Biochemist: The target is a putative sterol carrier protein from Desulfitobacterium: MNSPKALMDDFIKKTEEKAELTSSINGVYQYDFSASDHGVWSVTFENGKAVYKEGEVQDPVVTIKAKFDTFVDFYQGKLNAMSAVMTGKIKIKGNMSAAMKMQQFL

The starting minibinder is: PVDFDAIEDDEERIAAVRVLADAAERYLRGEPTDADRDTMRRGKPYFFKAAGLEEDPADVSDEEFARFIVSLAESQ

This is the structural model for those sequences.
Amino acid sequence: MNSPKALMDDFIKKTEEKAELTSSINGVYQYDFSASDHGVWSVTFENGKAVYKEGEVQDPVVTIKAKFDTFVDFYQGKLNAMSAVMTGKIKIKGNMSAAMKMQQFL
Amino acid sequence: PVDFDAIEDDEERIAAVRVLADAAERYLRGEPTDADRDTMRRGKPYFFKAAGLEEDPADVSDEEFARFIVSLAESQ
Repeated sequence: MNSPKALMDDFIKKTEEKAELTSSINGVYQYDFSASDHGVWSVTFENGKAVYKEGEVQDPVVTIKAKFDTFVDFYQGKLNAMSAVMTGKIKIKGNMSAAMKMQQFL
Repeated sequence: PVDFDAIEDDEERIAAVRVLADAAERYLRGEPTDADRDTMRRGKPYFFKAAGLEEDPADVSDEEFARFIVSLAESQ
């Protein structure tokens, strides 16, 4: 995955593959890749569907902050969540339960 | 017992948090030792600080914390 758009396209496919899980989630999930100049992105879960956009959002349920390449490593299973969080490579701001649900797609 | 004040690097931090996750798992099963309870009491505020979590540890129950850290440790 060479861009945030490519990552987000792949994630939307995962949400379509796991329709039951997707239907259990509501809210806006922010992904802040600005530390590596890859922008700020968000995924909105509503009515059993997920859509993404670029741009900061107001009042996301959780923000995940990381360098883009680091998040891709995590997303691809090359960096586990414990290691990512405990080394400061991925930072979580907001609802812990919401963040935990996102791991179920991976 | 884990000395959260003596942690010097990422490998020690990960190891300490895995011990914390093991204690949390036993807590959830209703089988914590006294050492597990002590580890959780000291480890919860440490984890929030180390993970950069903005919530006050006192606002998250020990059960909610334990479920989160066990899930984090199990995620690959």

All structures and outcomes here are computed predictions, untested by experiment.

How does a binder with glycine in place of Val17, phenylalanine in place of Leu53 and aspartate in place of Glu55 compare with the start?

Structural biologist: It is predicted to bind better, and becomes the parent. Phe53 keeps leucine's contacts with target Ile92 and Met96, adds target Lys93, and forms a backbone hydrogen bond with that isoleucine. This may outweigh the packing Gly17 gives up on target Met82 and Met86, though no swap is isolated.

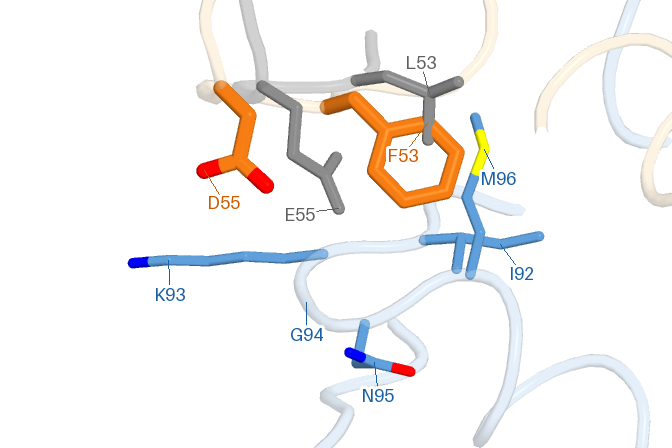
Phenylalanine replacing Leu53 and aspartate replacing Glu55, with target Ile92 through Met96; old side chains are gray, new ones orange and target residues blue. Each close-up shows one of several predicted models, with close polar atoms joined by dashes; the text follows the consensus of the predictions, so the two can differ.

Biochemist: Do asparagine in place of Tyr46, valine in place of Phe47 and lysine in place of Phe68 strengthen binding?

Structural biologist: No, predicted binding is far weaker. The three rings cover target Val85, Met86, Ile92, Met96 and Met100. The mutant cannot be placed reliably, plausibly because so much hydrophobic surface disappears.

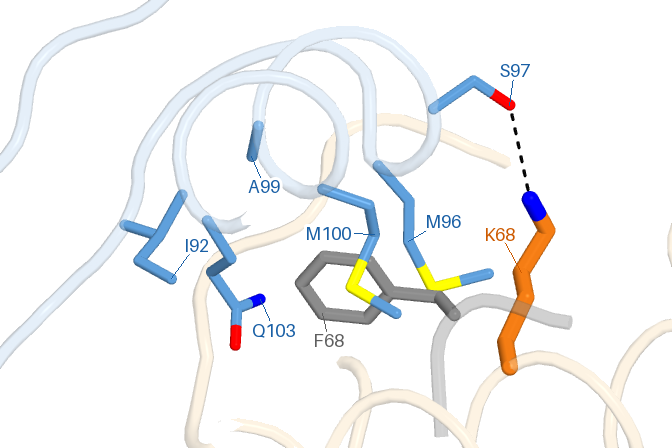
Lysine replacing Phe68, with target Ile92, Met96 and Met100.

Biochemist: Is binding worse or better with tryptophan in place of Gly17, leucine in place of Tyr46 and histidine in place of Glu64?

Structural biologist: Far worse, as modelled. Trp17 reaches target Met82 and Met86, and His64 hydrogen-bonds to target Ser97. But Leu46 lets go of target Met86, and contacts with target Val85 and Thr87 lapse elsewhere, perhaps costing more.

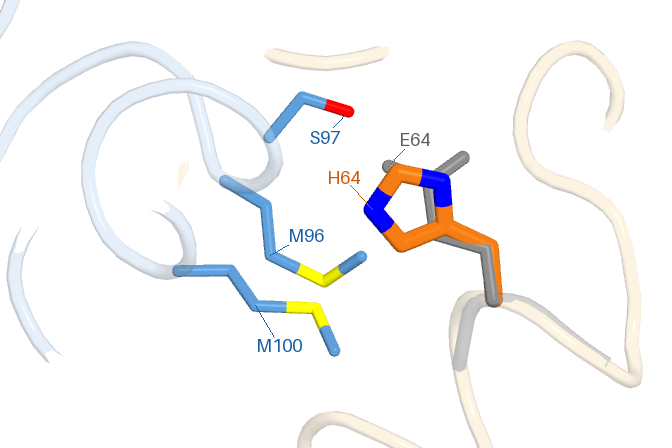
Histidine replacing Glu64, with target Met96 and Ser97, the parent overlaid on the new pose.

Biochemist: With arginine in place of Ala16, lysine in place of Ile69 and serine in place of Ala73, is the complex more or less stable?

Structural biologist: Less stable, by prediction. Lys69 still meets target Met82, but binder Leu72 no longer does. A charge may suit that greasy spot poorly; the other swapped positions hardly reach the target.

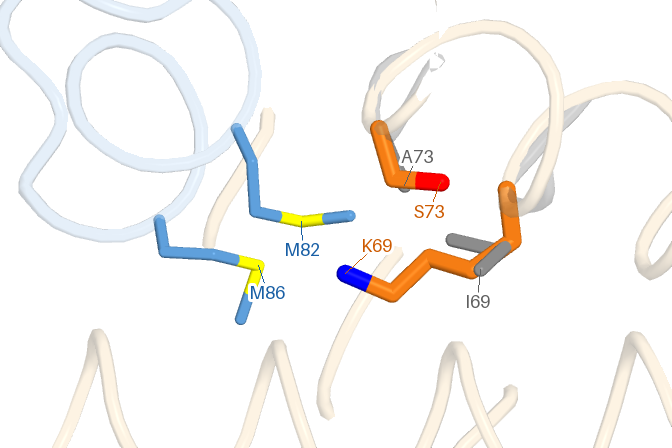
Lysine replacing Ile69 and serine replacing Ala73, with target Met82 and Met86.

Biochemist: Do glutamine in place of Lys49 and leucine in place of Ser71 leave binding unchanged?

Structural biologist: Yes, predicted binding is about the same, so the parent stays. Position 49 only grazes target Lys91 either way. Leu71 keeps target Met100 and adds target Gln103, without evident benefit.

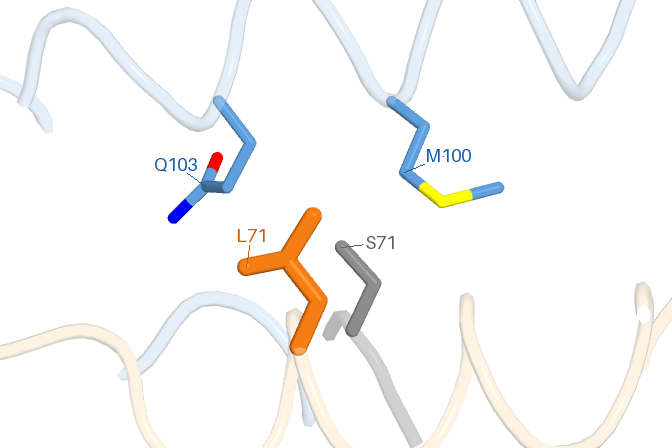
Leucine replacing Ser71, with target Met100 and Gln103.

Biochemist: Is the mutant with valine in place of Ala21 and aspartate in place of Glu54 affinity-enhancing, affinity-reducing or neutral?

Structural biologist: Affinity-enhancing in the model, and both swaps carry forward. Valine rests against target Met82, which alanine scarcely reaches, and binder Phe47 joins it. The shorter Asp54 loses a salt bridge to target Lys93, so the added hydrophobic packing may be what pays.

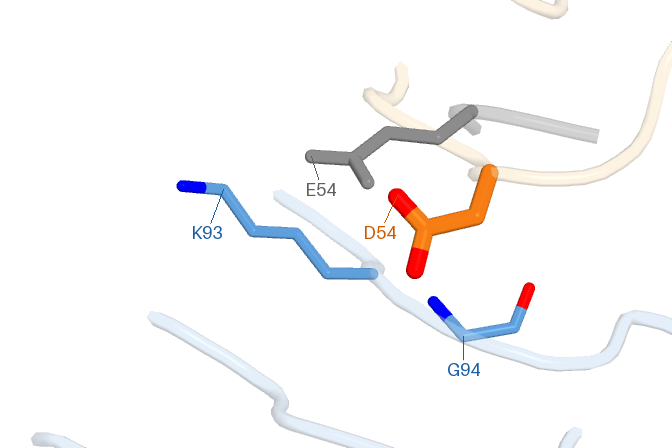
Aspartate replacing Glu54, with target Lys93 and Gly94, the parent overlaid on the new pose.

Biochemist: How does the mutant with aspartate in place of Ala51 and tyrosine in place of Ile69 compare with this parent?

Structural biologist: Its predicted affinity falls far short. Asp51 loses alanine's backbone hydrogen bond with target Ile92 and brings a charge near hydrophobic residues. Tyr69 leaves target Met82 for Met86 and Met96. Either could be responsible.

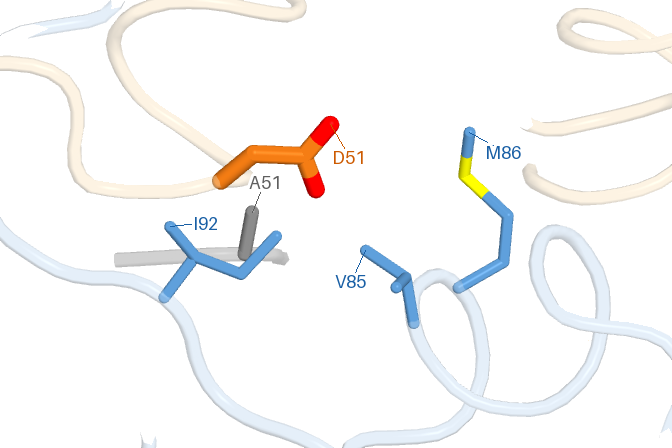
Aspartate replacing Ala51, with target Val85, Met86 and Ile92.

Biochemist: Do tyrosine in place of Phe48, glycine in place of Ala50 and asparagine in place of Glu64 tighten the hold?

Structural biologist: No, the computed hold is much weaker. Position 48 eases off target Met96, and hydrogen bonds vanish from position 50 to target Lys91 and from 64 to target Ser97. Glycine may also loosen the binder's second helix.

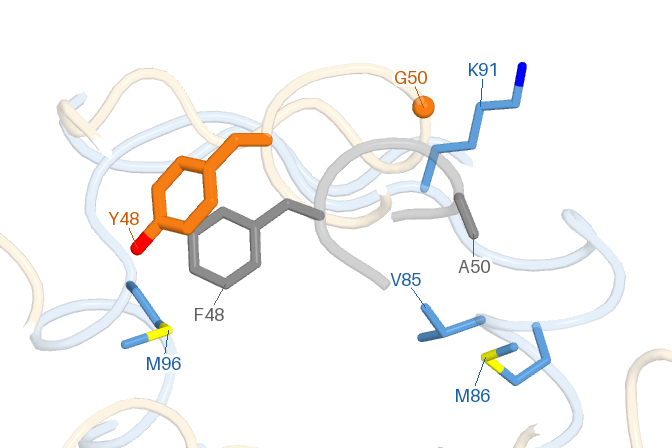
Glycine replacing Ala50 and tyrosine replacing Phe48, with target Lys91 and Met96.

Biochemist: Is binding worse or better with methionine in place of Tyr46, histidine in place of Glu64 and glutamate in place of Phe68?

Structural biologist: Worse, by prediction. His64 retains a hydrogen bond to target Ser97, but Met46 loses target Met86, and Glu68 loses target Ile92 and Ala99. A carboxylate probably substitutes poorly for a ring on that nonpolar patch.

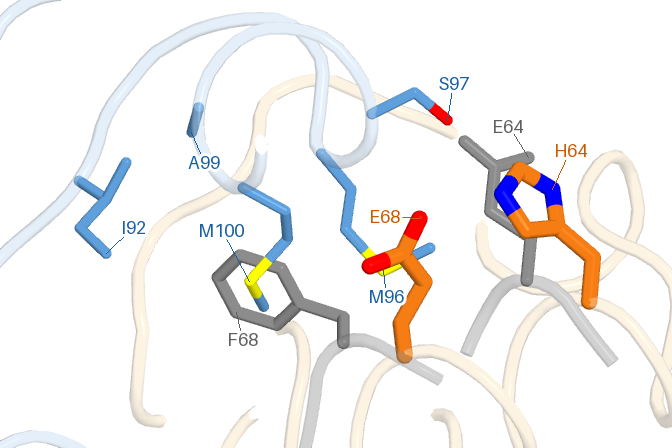
Glutamate replacing Phe68 and histidine replacing Glu64, with target Ile92, Ser97 and Ala99.

Biochemist: Would tyrosine in place of Phe53 and phenylalanine in place of Leu72 make the complex more or less stable?

Structural biologist: Less stable, as modelled. Tyr53 trades the backbone bond with target Ile92 for a hydrogen bond to target Gly94, while Phe72 extends to target Val85 and Ile92. With gains alongside losses, the contacts don't clearly explain the decline.

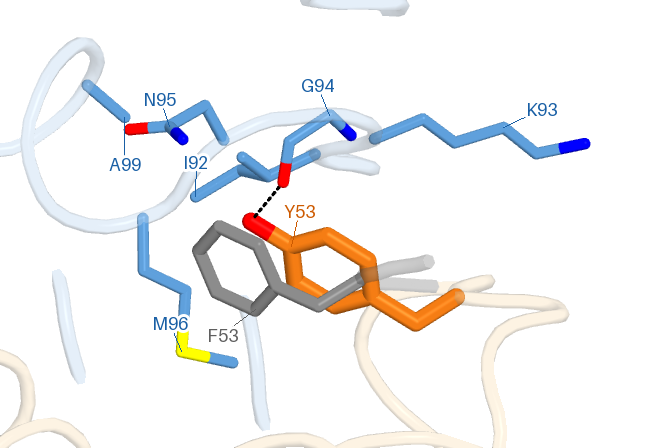
Tyrosine replacing Phe53, with target Ile92, Gly94 and Met96.

Biochemist: Is binding unchanged with glutamate in place of Asp10 and valine in place of Asp55?

Structural biologist: No, predicted binding goes down. Glu10 gains a salt bridge with target Lys89, and Val55 loses only glancing contacts with target Gly94 through Met96, so the cause is unclear.

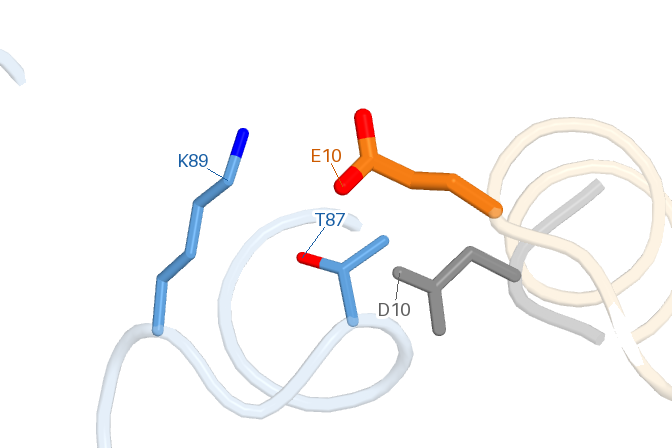
Glutamate replacing Asp10, with target Thr87 and Lys89.

Biochemist: How would you classify the mutant with glutamate in place of Asp54, phenylalanine in place of Ser71 and asparagine in place of Ser75?

Structural biologist: Affinity-reducing, by prediction. Glu54 restores the salt bridge to target Lys93, Phe71 lies against target Met100 and Gln103, and position 75 stays peripheral. Binder Leu72 loses target Ala81, so perhaps the added bulk shifts the third helix.

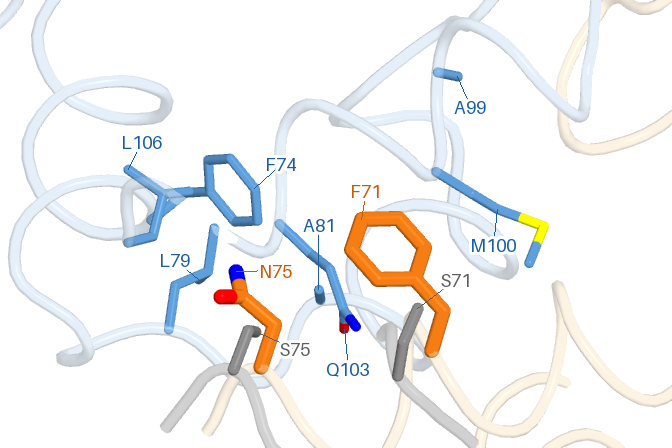
Asparagine replacing Ser75 and phenylalanine replacing Ser71, with target Ala81, Met100 and Gln103.

Biochemist: How do glutamate in place of Phe47 and leucine in place of Phe68 measure up against the parent?

Structural biologist: The mutant falls far short in predicted affinity. Glu47 loses target Val85 and sets a charge against target Met82. Leu68 stays hydrophobic but misses target Ile92 and Ala99, suggesting that reach matters too.

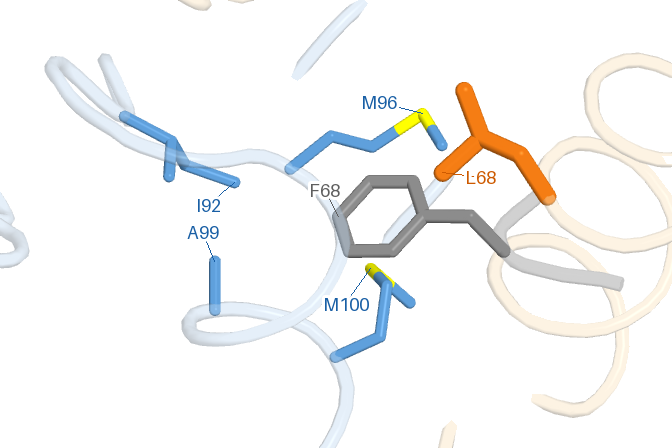
Leucine replacing Phe68, with target Ile92, Met96, Ala99 and Met100.

Biochemist: Do valine in place of Phe47 and glutamate in place of Leu72 strengthen binding?

Structural biologist: No, it is expected to weaken greatly. Val47 gives up the ring's packing on target Met82 and Val85. Glu72 loses target Ala81 and remains against target Met82, probably an unfavorable setting for an acid.

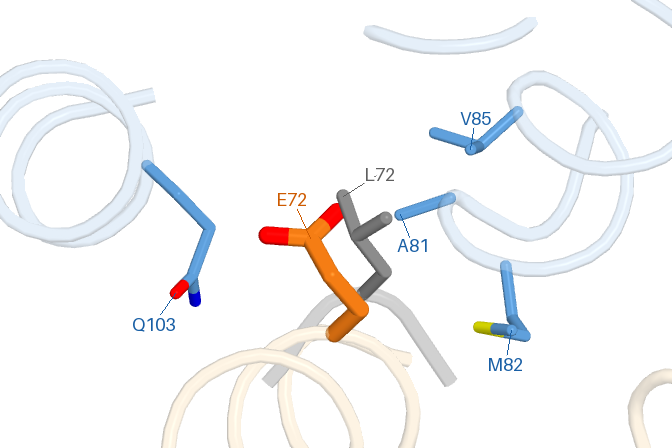
Glutamate replacing Leu72, with target Ala81, Met82 and Val85.

Biochemist: Is binding worse or better with isoleucine in place of Phe48, glutamine in place of Glu64 and glycine in place of Ser71?

Structural biologist: Better, by prediction, and this becomes the parent. All three new residues merely brush the target, giving up packing on its Met96 and hydrogen bonds to its Ser97. The benefit may be indirect: binder Leu20 now meets target Met82, binder Phe47 reaches target Met96, and binder Asp54 pairs backbones with target Gly94.

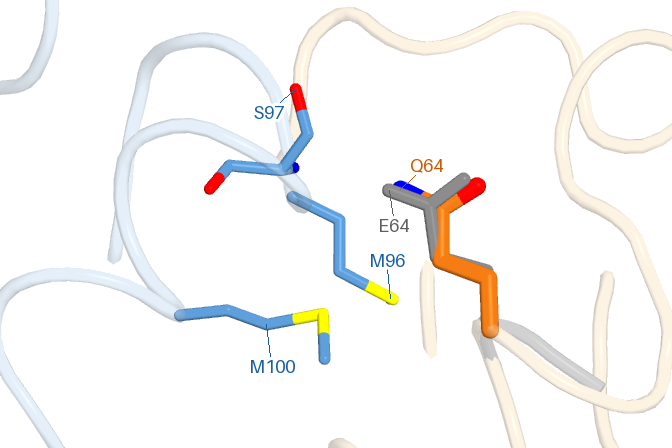
Glutamine replacing Glu64, with target Met96, Ser97 and Met100.

Biochemist: With arginine in place of Asp10, glycine in place of Ala16 and valine in place of Phe53, is the complex more or less stable?

Structural biologist: Far less stable in the model. Arg10 puts positive charge near target Lys89, and Gly16 may weaken the first helix. Val53 keeps the backbone bond with target Ile92 but loses target Asn95 and Ala99.

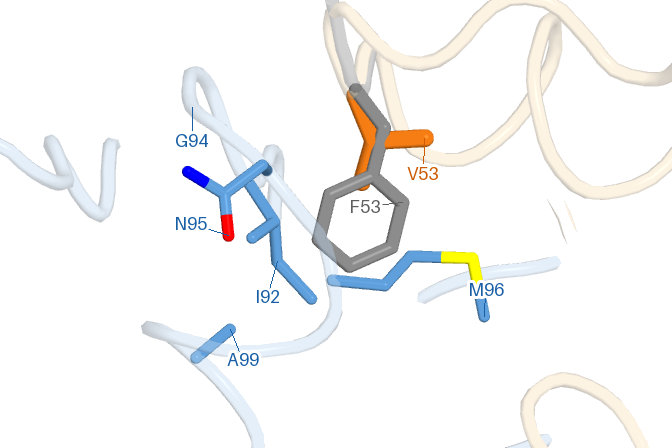
Valine replacing Phe53, with target Ile92, Asn95 and Ala99.

Biochemist: Do arginine in place of Tyr46 and tyrosine in place of Phe68 leave binding unchanged?

Structural biologist: No, predicted binding drops sharply. Arg46 loses target Met86. Tyr68 keeps the ring's packing but loses a backbone hydrogen bond to target Gln103, and its hydroxyl may be costly to bury.

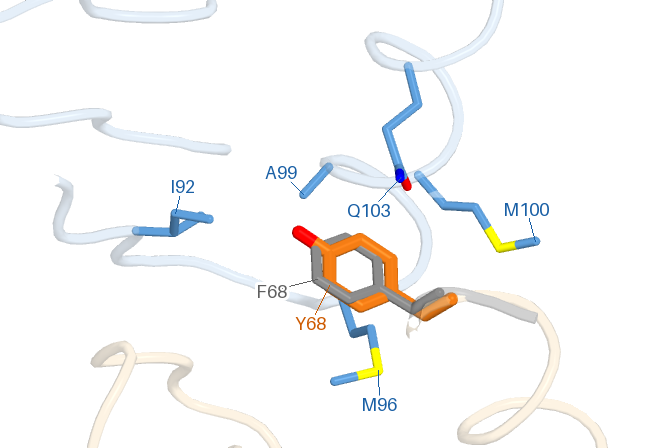
Tyrosine replacing Phe68, with target Met96, Ala99, Met100 and Gln103.

Biochemist: Which design is best overall?

Structural biologist: The current parent, carrying Gly17, Val21, Ile48, Phe53, Asp54, Asp55, Gln64 and Gly71, is predicted to bind far better than the start: PVDFDAIEDDEERIAAGRVLVDAAERYLRGEPTDADRDTMRRGKPYFIKAAGFDDDPADVSDEQFARFIVGLAESQ

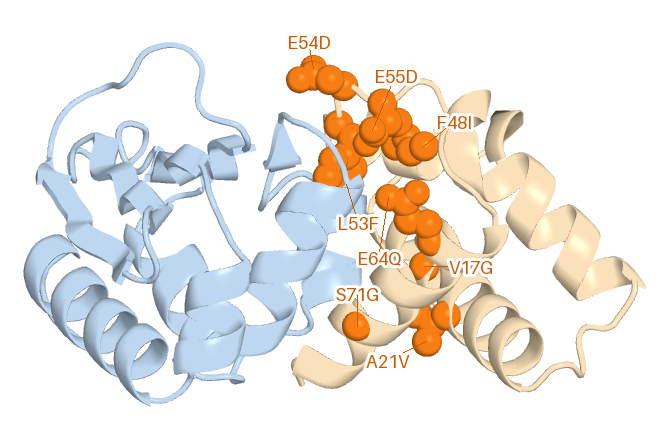
The final complex, with the target pale blue, the binder pale orange and side chains that differ from the start as orange spheres.

Biochemist: What does this target want from a binder?

Structural biologist: The predictions favor hydrophobic cover for its Met82, Met86, Met96 and Met100. On the binder, that means tyrosine at 46, phenylalanine at 47, 53 and 68, and aliphatic side chains at 20, 21, 69 and 72.

They also favor backbone hydrogen bonds from binder Ala50, Ala51, Phe53 and Asp54 to target Lys91, Ile92 and Gly94. Short acids suit the binder's loop: in the final design, Asp54 forms a salt bridge with target Lys93, and Asp55 hydrogen-bonds to the backbone of target Met96.

Because the swaps come in groups, individual blame remains an inference. Still, the predictions argue against replacing those four rings, even with tyrosine at 53 or 68, against charges facing the methionines, against larger rings at 69 or 72, and against positive charge near target Lys89.